# Changing an antibody Fv against a DUF4376 protein

The target is a DUF4376 domain-containing protein from Bacteroidota, possibly a single domain of it.

Target sequence: MAENYIQYADGYQKDNIVEQDIAKAISDIQFMDDEHGAFWVSVITDDENVIEVNKDLSLSVIFEEQETKYQAGDWKEVAELYKLLLLEKFDEIALRIN

Starting Fv, with heavy chain (HC) and light chain (LC) each numbered sequentially: VH: EVQLQQSGPVLVKPGASVKISCKASGYHMHFPETHWVRQSNGKSLEWIGRISMSKETASYKHNFKDKASLTVDKSSSTAYMELHSLTSEDSAVYYCARFRMYYWGQGTTLTVSS VL: QAVVTQESALTTSPGETVTLTCRSSTGDLKQGDSANWVQEKPDHLFTGLIAGTKRLNPGVPARFSGSLIGDKAALTITGAQTEDEAIYFCALWPNREWVFGGGTKLTVL

Here is the predicted structure of the unmutated complex.
């Protein structure tokens, strides 16, 4: 299993995360102001694989040091993308967001 | 190989402002944030704040909110810290740090002459 | 105002195991809390060793490890080397701001 961590919108970091941690981050971000309302999850393989999401559902997906921007339709889609990230299904994510 | 190259030492008079740069090389600037830290008299380190590289928004330690302004230029992989209304108490070595503070710049010495 | 406390100095010998500790005055360090460890060598050379209490920087020797011991973060050097002589800072996140300890000067004789 690849190493992973989350940084919550308030700046708190947690390692070895599971889907419940993502659900907490989604809940917490609803109470943040728009300027600071973002969290990210990183899965570390040979590269750092990052999805950052903003409160407005915009995403920055950074695989192999390339950023792809994507607009999610709702928080359910965001949770699904993060589930795929924790499963290291990077190609499947790339297909969905391109 | 990640390297953080900071701008050179600065000598200024009290009341001045300065802008310190931190350029990353060896990877694209897609790590989510840059931290700024200073080391002053004695050997203590003070965290100044952080800036999101993607949102370009900053969060500051409370006592630095009116002292520092953090910005980024994503296209050049460069983070900046502007320090305002300098006094001799601001004389220190200033560092940028990235990737969970694994990687540190070489430091920028700031001297505010009385 | 949270204060982060470290041993001021420790002495060890090559090949020995040494543990440095770090705690917050608030006593709030729990499982999952972030603790970072940073090494300062001469001429202001800073290297991050550990993030997230246990995550070793890939470029750092495997003799360094991080852990949580009770309410303290710990940095352990298993088989210390003479080049490990340095100042070691920890950073904790007690009130949504990073706070550094005063640093531990490690001497390897």
């Amino acid at each position: 299993m690849a190493e992973n961590y989350i940084q919550y919108a308030d700046g708190y970091q947690k390692d070895n995360i599971v889907e419940q941690d993502i659900a907490k981050a989604i809940s917490d971000i609803q109470f943040m102001d728009d300027e600071h309302g973002a969290f990210w999850v990183s899965v570390i393989t040979d590269d750092e694989n990052v999805i950052e999401v903003n409160k407005d559902l915009s995403l920055s997906v950074i695989f192999e040091e390339q950023e792809t921007k994507y607009q999610a339709g709702d928080w359910k889609e965001v949770a699904e993308l993060y589930k795929l990230l924790l499963l290291e299904k990077f190609d499947e994510i790339a297909l969905r967001i391109n | 190989e990640v390297q953080l190259q900071q701008s050179g030492p600065v000598l200024v008079k009290p009341g001045a402002s300065v802008k310190i740069s931190c350029k990353a090389s060896g990877y694209h600037m897609h790590f989510p944030e840059t931290h700024w830290v200073r080391q002053s008299n004695g050997k203590s380190l003070e965290w100044i704040g952080r800036i999101s590289m993607s949102k370009e928004t900053a969060s500051y330690k409370h006592n630095f909110k009116d002292k520092a302004s953090l910005t980024v230029d994503k296209s050049s992989s460069t983070a900046y810290m502007e320090l305002h209304s300098l006094t001799s108490e601001d004389s220190a070595v200033y560092y940028c740090a990235r990737f969970r503070m694994y990687y540190w710049g070489q430091g920028t010495t700031l001297t505010v002459s009385s | 105002q949270a204060v982060v406390t470290q041993e001021s100095a420790l002495t060890t010998s090559p090949g020995e195991t040494v543990t440095l500790t770090c705690r917050s005055s608030t006593g709030d360090l729990k499982q999952g809390d972030s603790a970072n460890w940073v090494q300062e060598k001469p001429d202001h050379l800073f290297t991050g060793l550990i993030a997230g209490t246990k995550r070793l920087n890939p470029g750092v020797p495997a003799r360094f490890s991080g852990s949580l011991i009770g309410d303290k973060a710990a940095l352990t050097i298993t088989g210390a080397q003479t080049e490990d002589e340095a100042i070691y800072f920890c950073a904790l996140w007690p009130n949504r701001e990073w706070v550094f300890g005063g640093g531990t000067k490690l001497t390897v004789l």

All structures and binding outcomes here are computed predictions, and none comes from an experiment.

## HC S52→Q + LC S34→N

HC S52 in CDR-H2 grazes target E52, and LC S34 in CDR-L1 hydrogen-bonds to the backbone of target Q13. What do longer amide side chains do here?

Prediction: The variant outperforms the starting design in silico and becomes the template, the design on which further changes are made. LC N34 trades the hydrogen bond for packing against target Y12 and Q13, while HC Q52 only brushes the target. Elsewhere, HC K55 gains a salt bridge to target D56. The added packing may help, but neither change is tested alone.

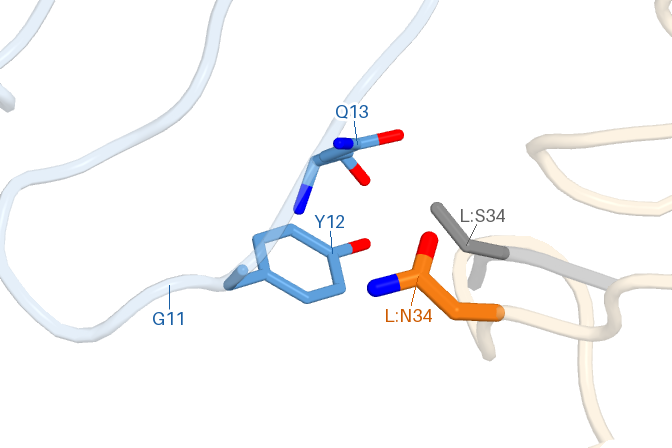
LC S34→N beside target G11, Y12 and Q13, with the old side chain gray, the new one orange and target residues blue. Only one of the repeated predictions is pictured each time, with dashes for its possible hydrogen bonds; the text follows the consensus of the predictions, so the two can differ.

## HC S54→T

HC S54 in CDR-H2 hydrogen-bonds to target E52. How does an extra methyl group fare?

Prediction: Predicted affinity is lower. Threonine keeps the bond and meets target S60, but HC F31 loses its packing on target W40. The branched side chain may nudge the neighboring loops out of place.

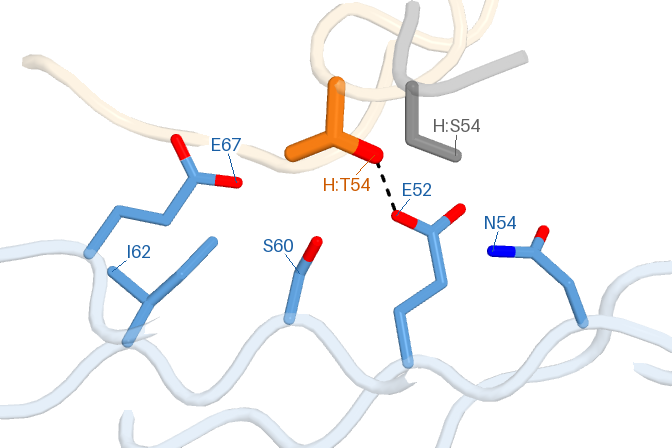
HC S54→T with target E52, N54, S60, I62 and E67.

## HC K55→R

HC K55 in CDR-H2 rests against target N54 and forms a salt bridge with target D56. Does it matter which residue supplies the positive charge?

Prediction: The variant performs about the same in silico, so the template keeps lysine. Arginine lies against target G37 and N54 and hydrogen-bonds to the backbone of target D34, which may offset the missing salt bridge.

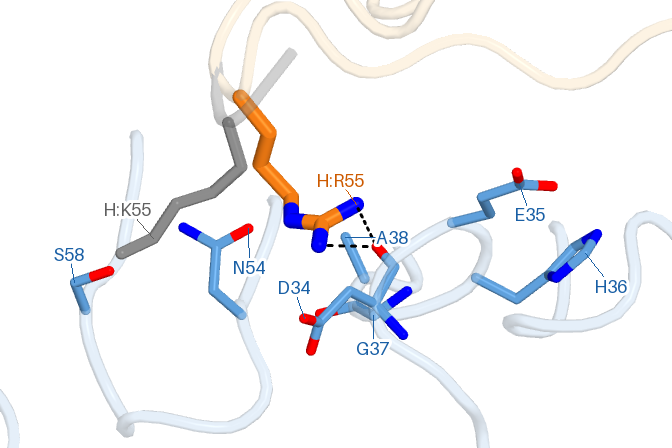
HC K55→R with target D34, G37, N54 and their neighbors.

## HC E33→V + HC R50→G

HC E33 in CDR-H1 hydrogen-bonds to target Q7 and packs against target W40. HC R50 in CDR-H2 bonds to the backbone of target A9. What happens without these charged side chains?

Prediction: This variant is expected to be a far weaker binder. It cannot be placed reliably on the target, so its contacts are unknown. Neither replacement has a side chain that can hydrogen-bond, a plausible cause.

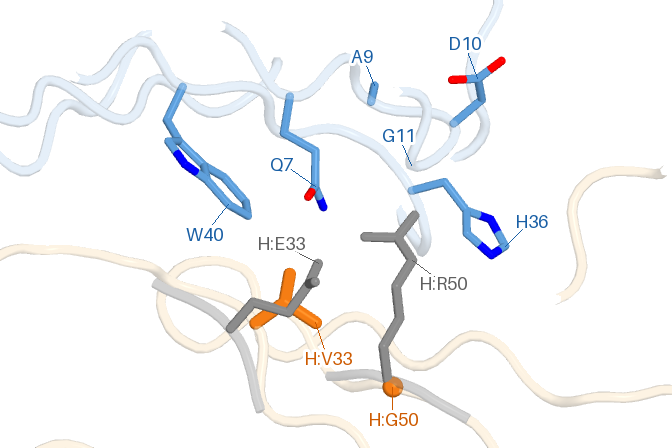
HC E33→V + HC R50→G, laid onto the template's pose near target Q7, A9 and W40.

## HC M101→D

HC M101 in CDR-H3 has no lasting contact with the target. What does a negative charge do here?

Prediction: The change is computed to be highly unfavorable. Aspartate makes no lasting contact either, yet HC F31 and HC F99 both lose their packing on target E48. The effect seems indirect, perhaps through loop shape or repulsion from the acidic target.

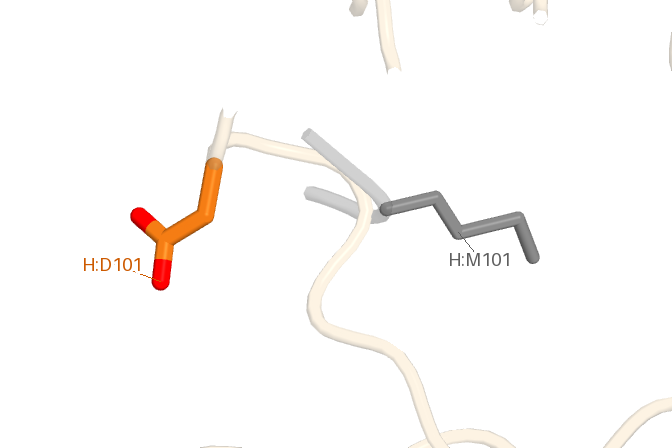
HC M101→D, with the template laid onto the variant's pose and no target residue near enough to draw.

## HC H30→L + HC P32→Q

In CDR-H1, HC H30 lies against target I62, E65 and E67 and hydrogen-bonds to the E65 backbone. HC P32 packs against target W40 and E52. How do open chains compare with these rings?

Prediction: The pair underperforms in silico. Leucine only skims target E67, glutamine hydrogen-bonds to target Y5 and E48, and HC F31 shifts away from target W40. The new bonds apparently do not repay the lost packing.

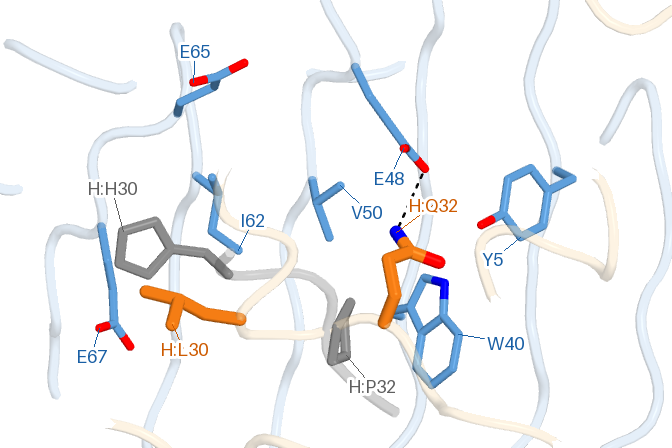
HC H30→L + HC P32→Q with target Y5, W40, E48, I62, E65 and E67.

## HC Q52→E + HC K55→Q

HC Q52 lightly touches target A38 and E52, while HC K55 contacts target N54 and pairs with target D56. What follows when CDR-H2 becomes more negative?

Prediction: Predicted affinity is lower. HC E52 packs against target W40 but sits close to the like charge of target E52. HC Q55 keeps the contact with target N54 without the salt bridge. Both changes plausibly suit this acidic surface poorly.

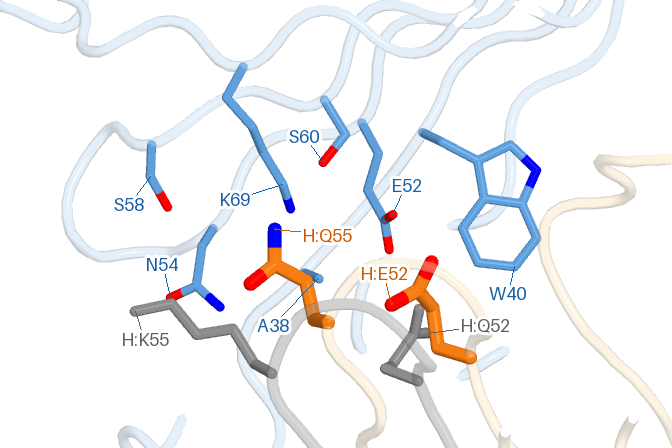
HC Q52→E + HC K55→Q with target A38, W40, E52 and N54.

## LC W93→Q + LC R96→Y

In CDR-L3, LC W93 packs against target G11 and Y12, and LC R96 just reaches target D10. What if the aromatic ring sits at 96 instead of 93?

Prediction: A weaker binder is expected. Tyrosine lies against target D10 and H36. Glutamine hydrogen-bonds to the backbone of target G11 but leaves Y12. Losing the ring beside target Y12, or the positive charge near D10, could explain the drop.

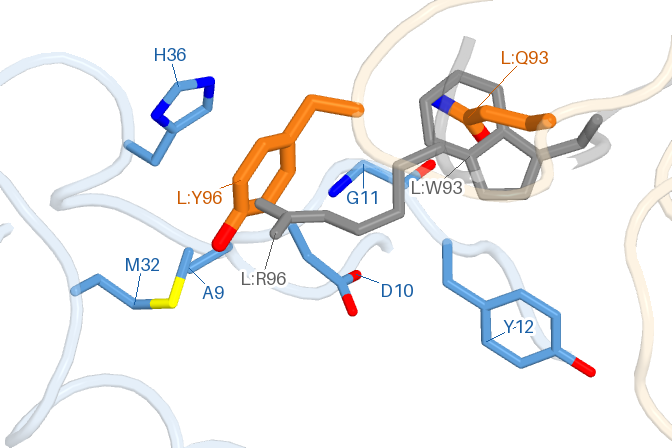
LC W93→Q + LC R96→Y with target D10, G11, Y12 and H36.

## HC S54→R + LC D33→H

HC S54 hydrogen-bonds to target E52, and LC D33 in CDR-L1 has only a glancing contact with target Y12. How does a larger, more positive pair fare?

Prediction: The variant underperforms by a wide margin in silico. Arginine rests on target S60 without bonding to E52, histidine still only grazes target Y12, and HC K55 loses its salt bridge. Arginine may be too bulky here, though histidine could share the blame.

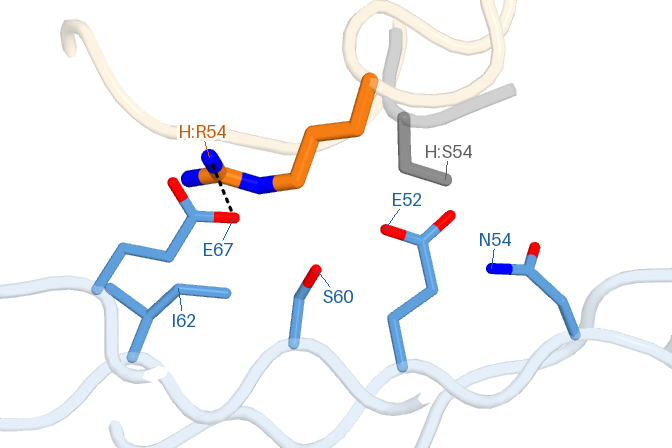
HC S54→R with target E52, N54, S60, I62 and E67.

## HC G26→R + LC G52→V

HC G26 in CDR-H1 brushes target E65, and LC G52 in CDR-L2 brushes target D15. What happens when both glycines gain side chains?

Prediction: Predicted affinity is much lower. Arginine finds no stable partner, while valine presses against target Q13, K14 and D15. HC F31 loses its packing on target W40 and E48. Valine may act as a wedge, or either loop may need glycine's flexibility.

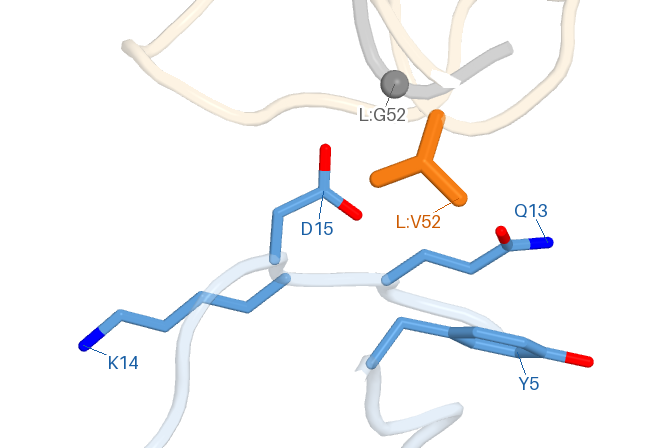
LC G52→V with target Y5, Q13, K14 and D15.

## HC P32→G + LC R55→N

HC P32 packs against target W40 and E52. LC R55 in CDR-L2 forms salt bridges with target E3 and D15 and hydrogen-bonds to target N16. What is the effect of trimming both?

Prediction: The pair is computed to be unfavorable. Glycine keeps only faint contact with proline's partners, and asparagine offers just a hydrogen bond to target D15. Lost packing, a looser loop and lost charge pairing could each contribute.

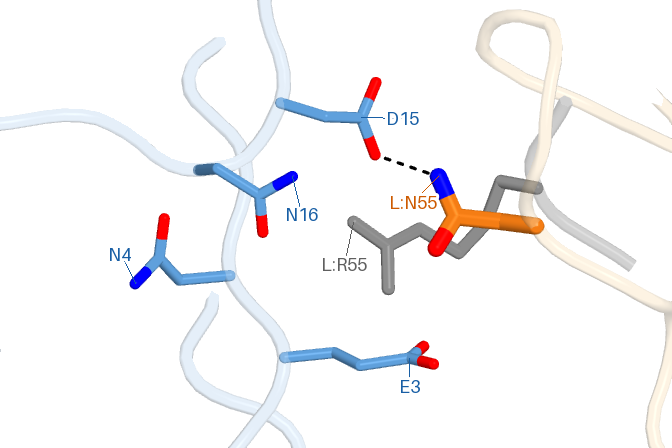
LC R55→N with target E3, N4, D15 and N16.

## LC N34→V + LC G52→S

LC N34 lies against target Y12 and Q13, and LC G52 sits at the edge of target D15. How do a nonpolar residue at 34 and a hydroxyl at 52 fare?

Prediction: The variant is expected to be a much weaker binder. Valine keeps only target Y12, while serine hydrogen-bonds to target D15 and the Q13 backbone. Both variants that replace LC G52 fare badly, hinting at tight space, but each carries another change.

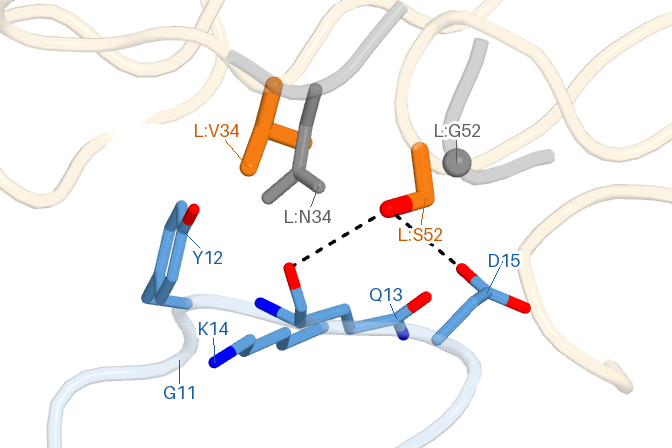
LC N34→V + LC G52→S with target Y12, Q13 and D15.

## LC N34→D

LC N34 contacts target Y12 and Q13 with a neutral side chain. Does an acid of nearly the same shape behave differently?

Prediction: Predicted affinity is far lower. Aspartate stays against target Q13 but loses Y12. The likely cause is chemistry more than size: it adds negative charge near an acidic target and gives up the amide's hydrogen-bond donor.

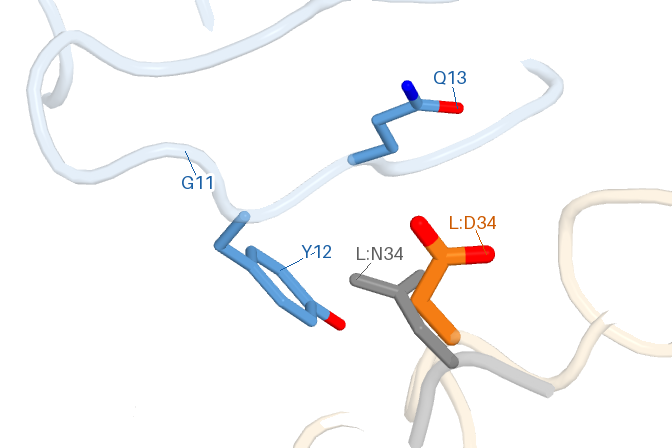
LC N34→D with target G11, Y12 and Q13.

## LC W93→F

LC W93 covers target G11 and Y12. What does a smaller aromatic ring do?

Prediction: This variant outperforms the template in silico and replaces it. Phenylalanine keeps the same partners, LC R96 gains a salt bridge to target D10, and HC H28 gains hydrogen bonds to target E65. The compact ring may let the Fv settle better. That salt bridge also appears in losing variants, so it is not enough by itself.

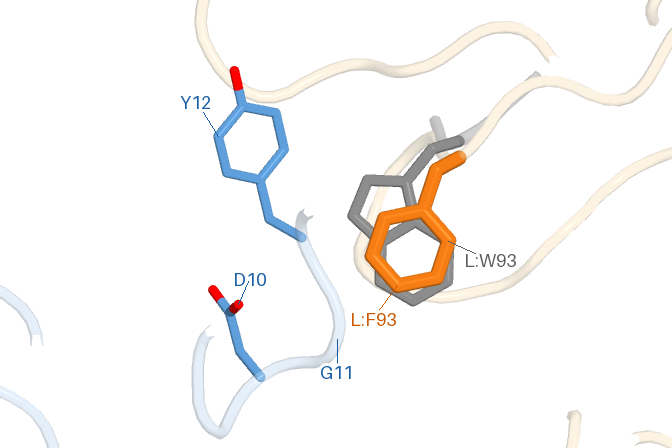
LC W93→F with target D10, G11 and Y12.

## HC S54→H

In the new template, HC S54 still hydrogen-bonds to target E52. How does a polar ring compare?

Prediction: The change is computed to be strongly unfavorable. Histidine keeps the bond and reaches target I62 and E67, but HC K55 loses its salt bridge to target D56. Together with the threonine and arginine variants, this suggests that the site favors a very small residue.

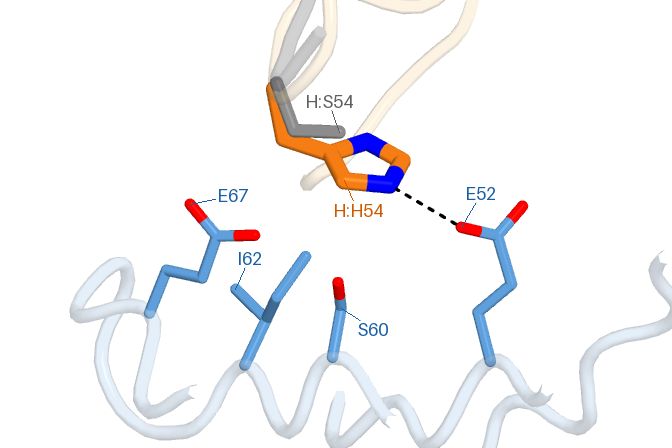
HC S54→H near target E52, S60, I62 and E67, with the template laid onto the variant's pose.

## HC E33→D

HC E33 hydrogen-bonds to target Q7 and lies against target W40. Does a shorter acid make a difference?

Prediction: The variant underperforms in silico. Aspartate keeps both contacts, and HC Y27 loses a hydrogen bond to target D47 while other contacts form. These shifts do not clearly explain the result.

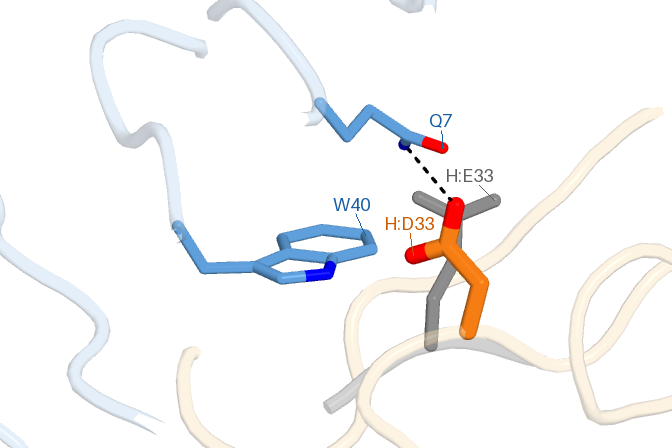
HC E33→D with target Q7 and W40.

## The resulting design

The best design carries HC S52→Q + LC S34→N + LC W93→F. Its predicted affinity is far higher than that of the starting Fv, and its interface is modelled with confidence.

Final sequence: VH: EVQLQQSGPVLVKPGASVKISCKASGYHMHFPETHWVRQSNGKSLEWIGRIQMSKETASYKHNFKDKASLTVDKSSSTAYMELHSLTSEDSAVYYCARFRMYYWGQGTTLTVSS VL: QAVVTQESALTTSPGETVTLTCRSSTGDLKQGDNANWVQEKPDHLFTGLIAGTKRLNPGVPARFSGSLIGDKAALTITGAQTEDEAIYFCALFPNREWVFGGGTKLTVL

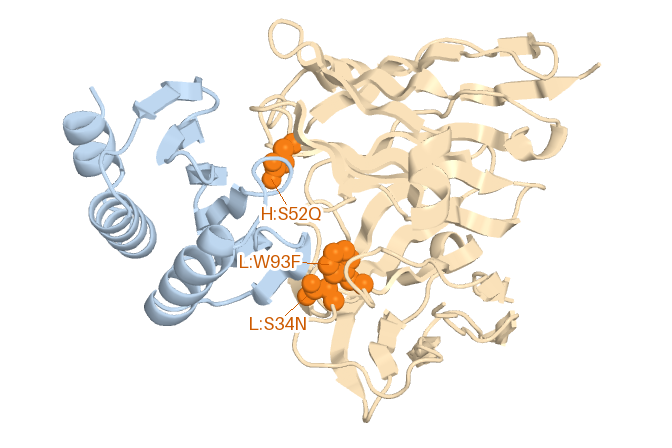
The final complex, with the target pale blue, the binder pale orange and the side chains that differ from the start as orange spheres.

## What this target wants from a binder

Along target G11 to Q13, the predictions favor an aromatic ring at LC 93, phenylalanine over tryptophan, and a neutral amide at LC 34. In the final model, LC N34 both packs there and hydrogen-bonds to the target Q13 backbone.

Around target W40, they favor keeping the packing of HC F31 and HC P32, with glutamate at HC 33 reaching target Q7. Nearby, HC H30 rests on target I62, and a small serine at HC 54 bonds to target E52.

The target's acids meet positive side chains: LC R55 at target E3 and D15, HC R100 at D15, LC R96 at D10, and HC K55 at D56. Arginine fares about as well as lysine at HC 55.

The predictions disfavor aspartate at HC 33, HC 101 and LC 34, and added bulk at HC 54. On weaker evidence from paired changes, they also disfavor an acid at HC 52 and replacing the glycine at LC 52. Extra hydrogen bonds alone do not signal higher predicted affinity, since several losing variants gain them.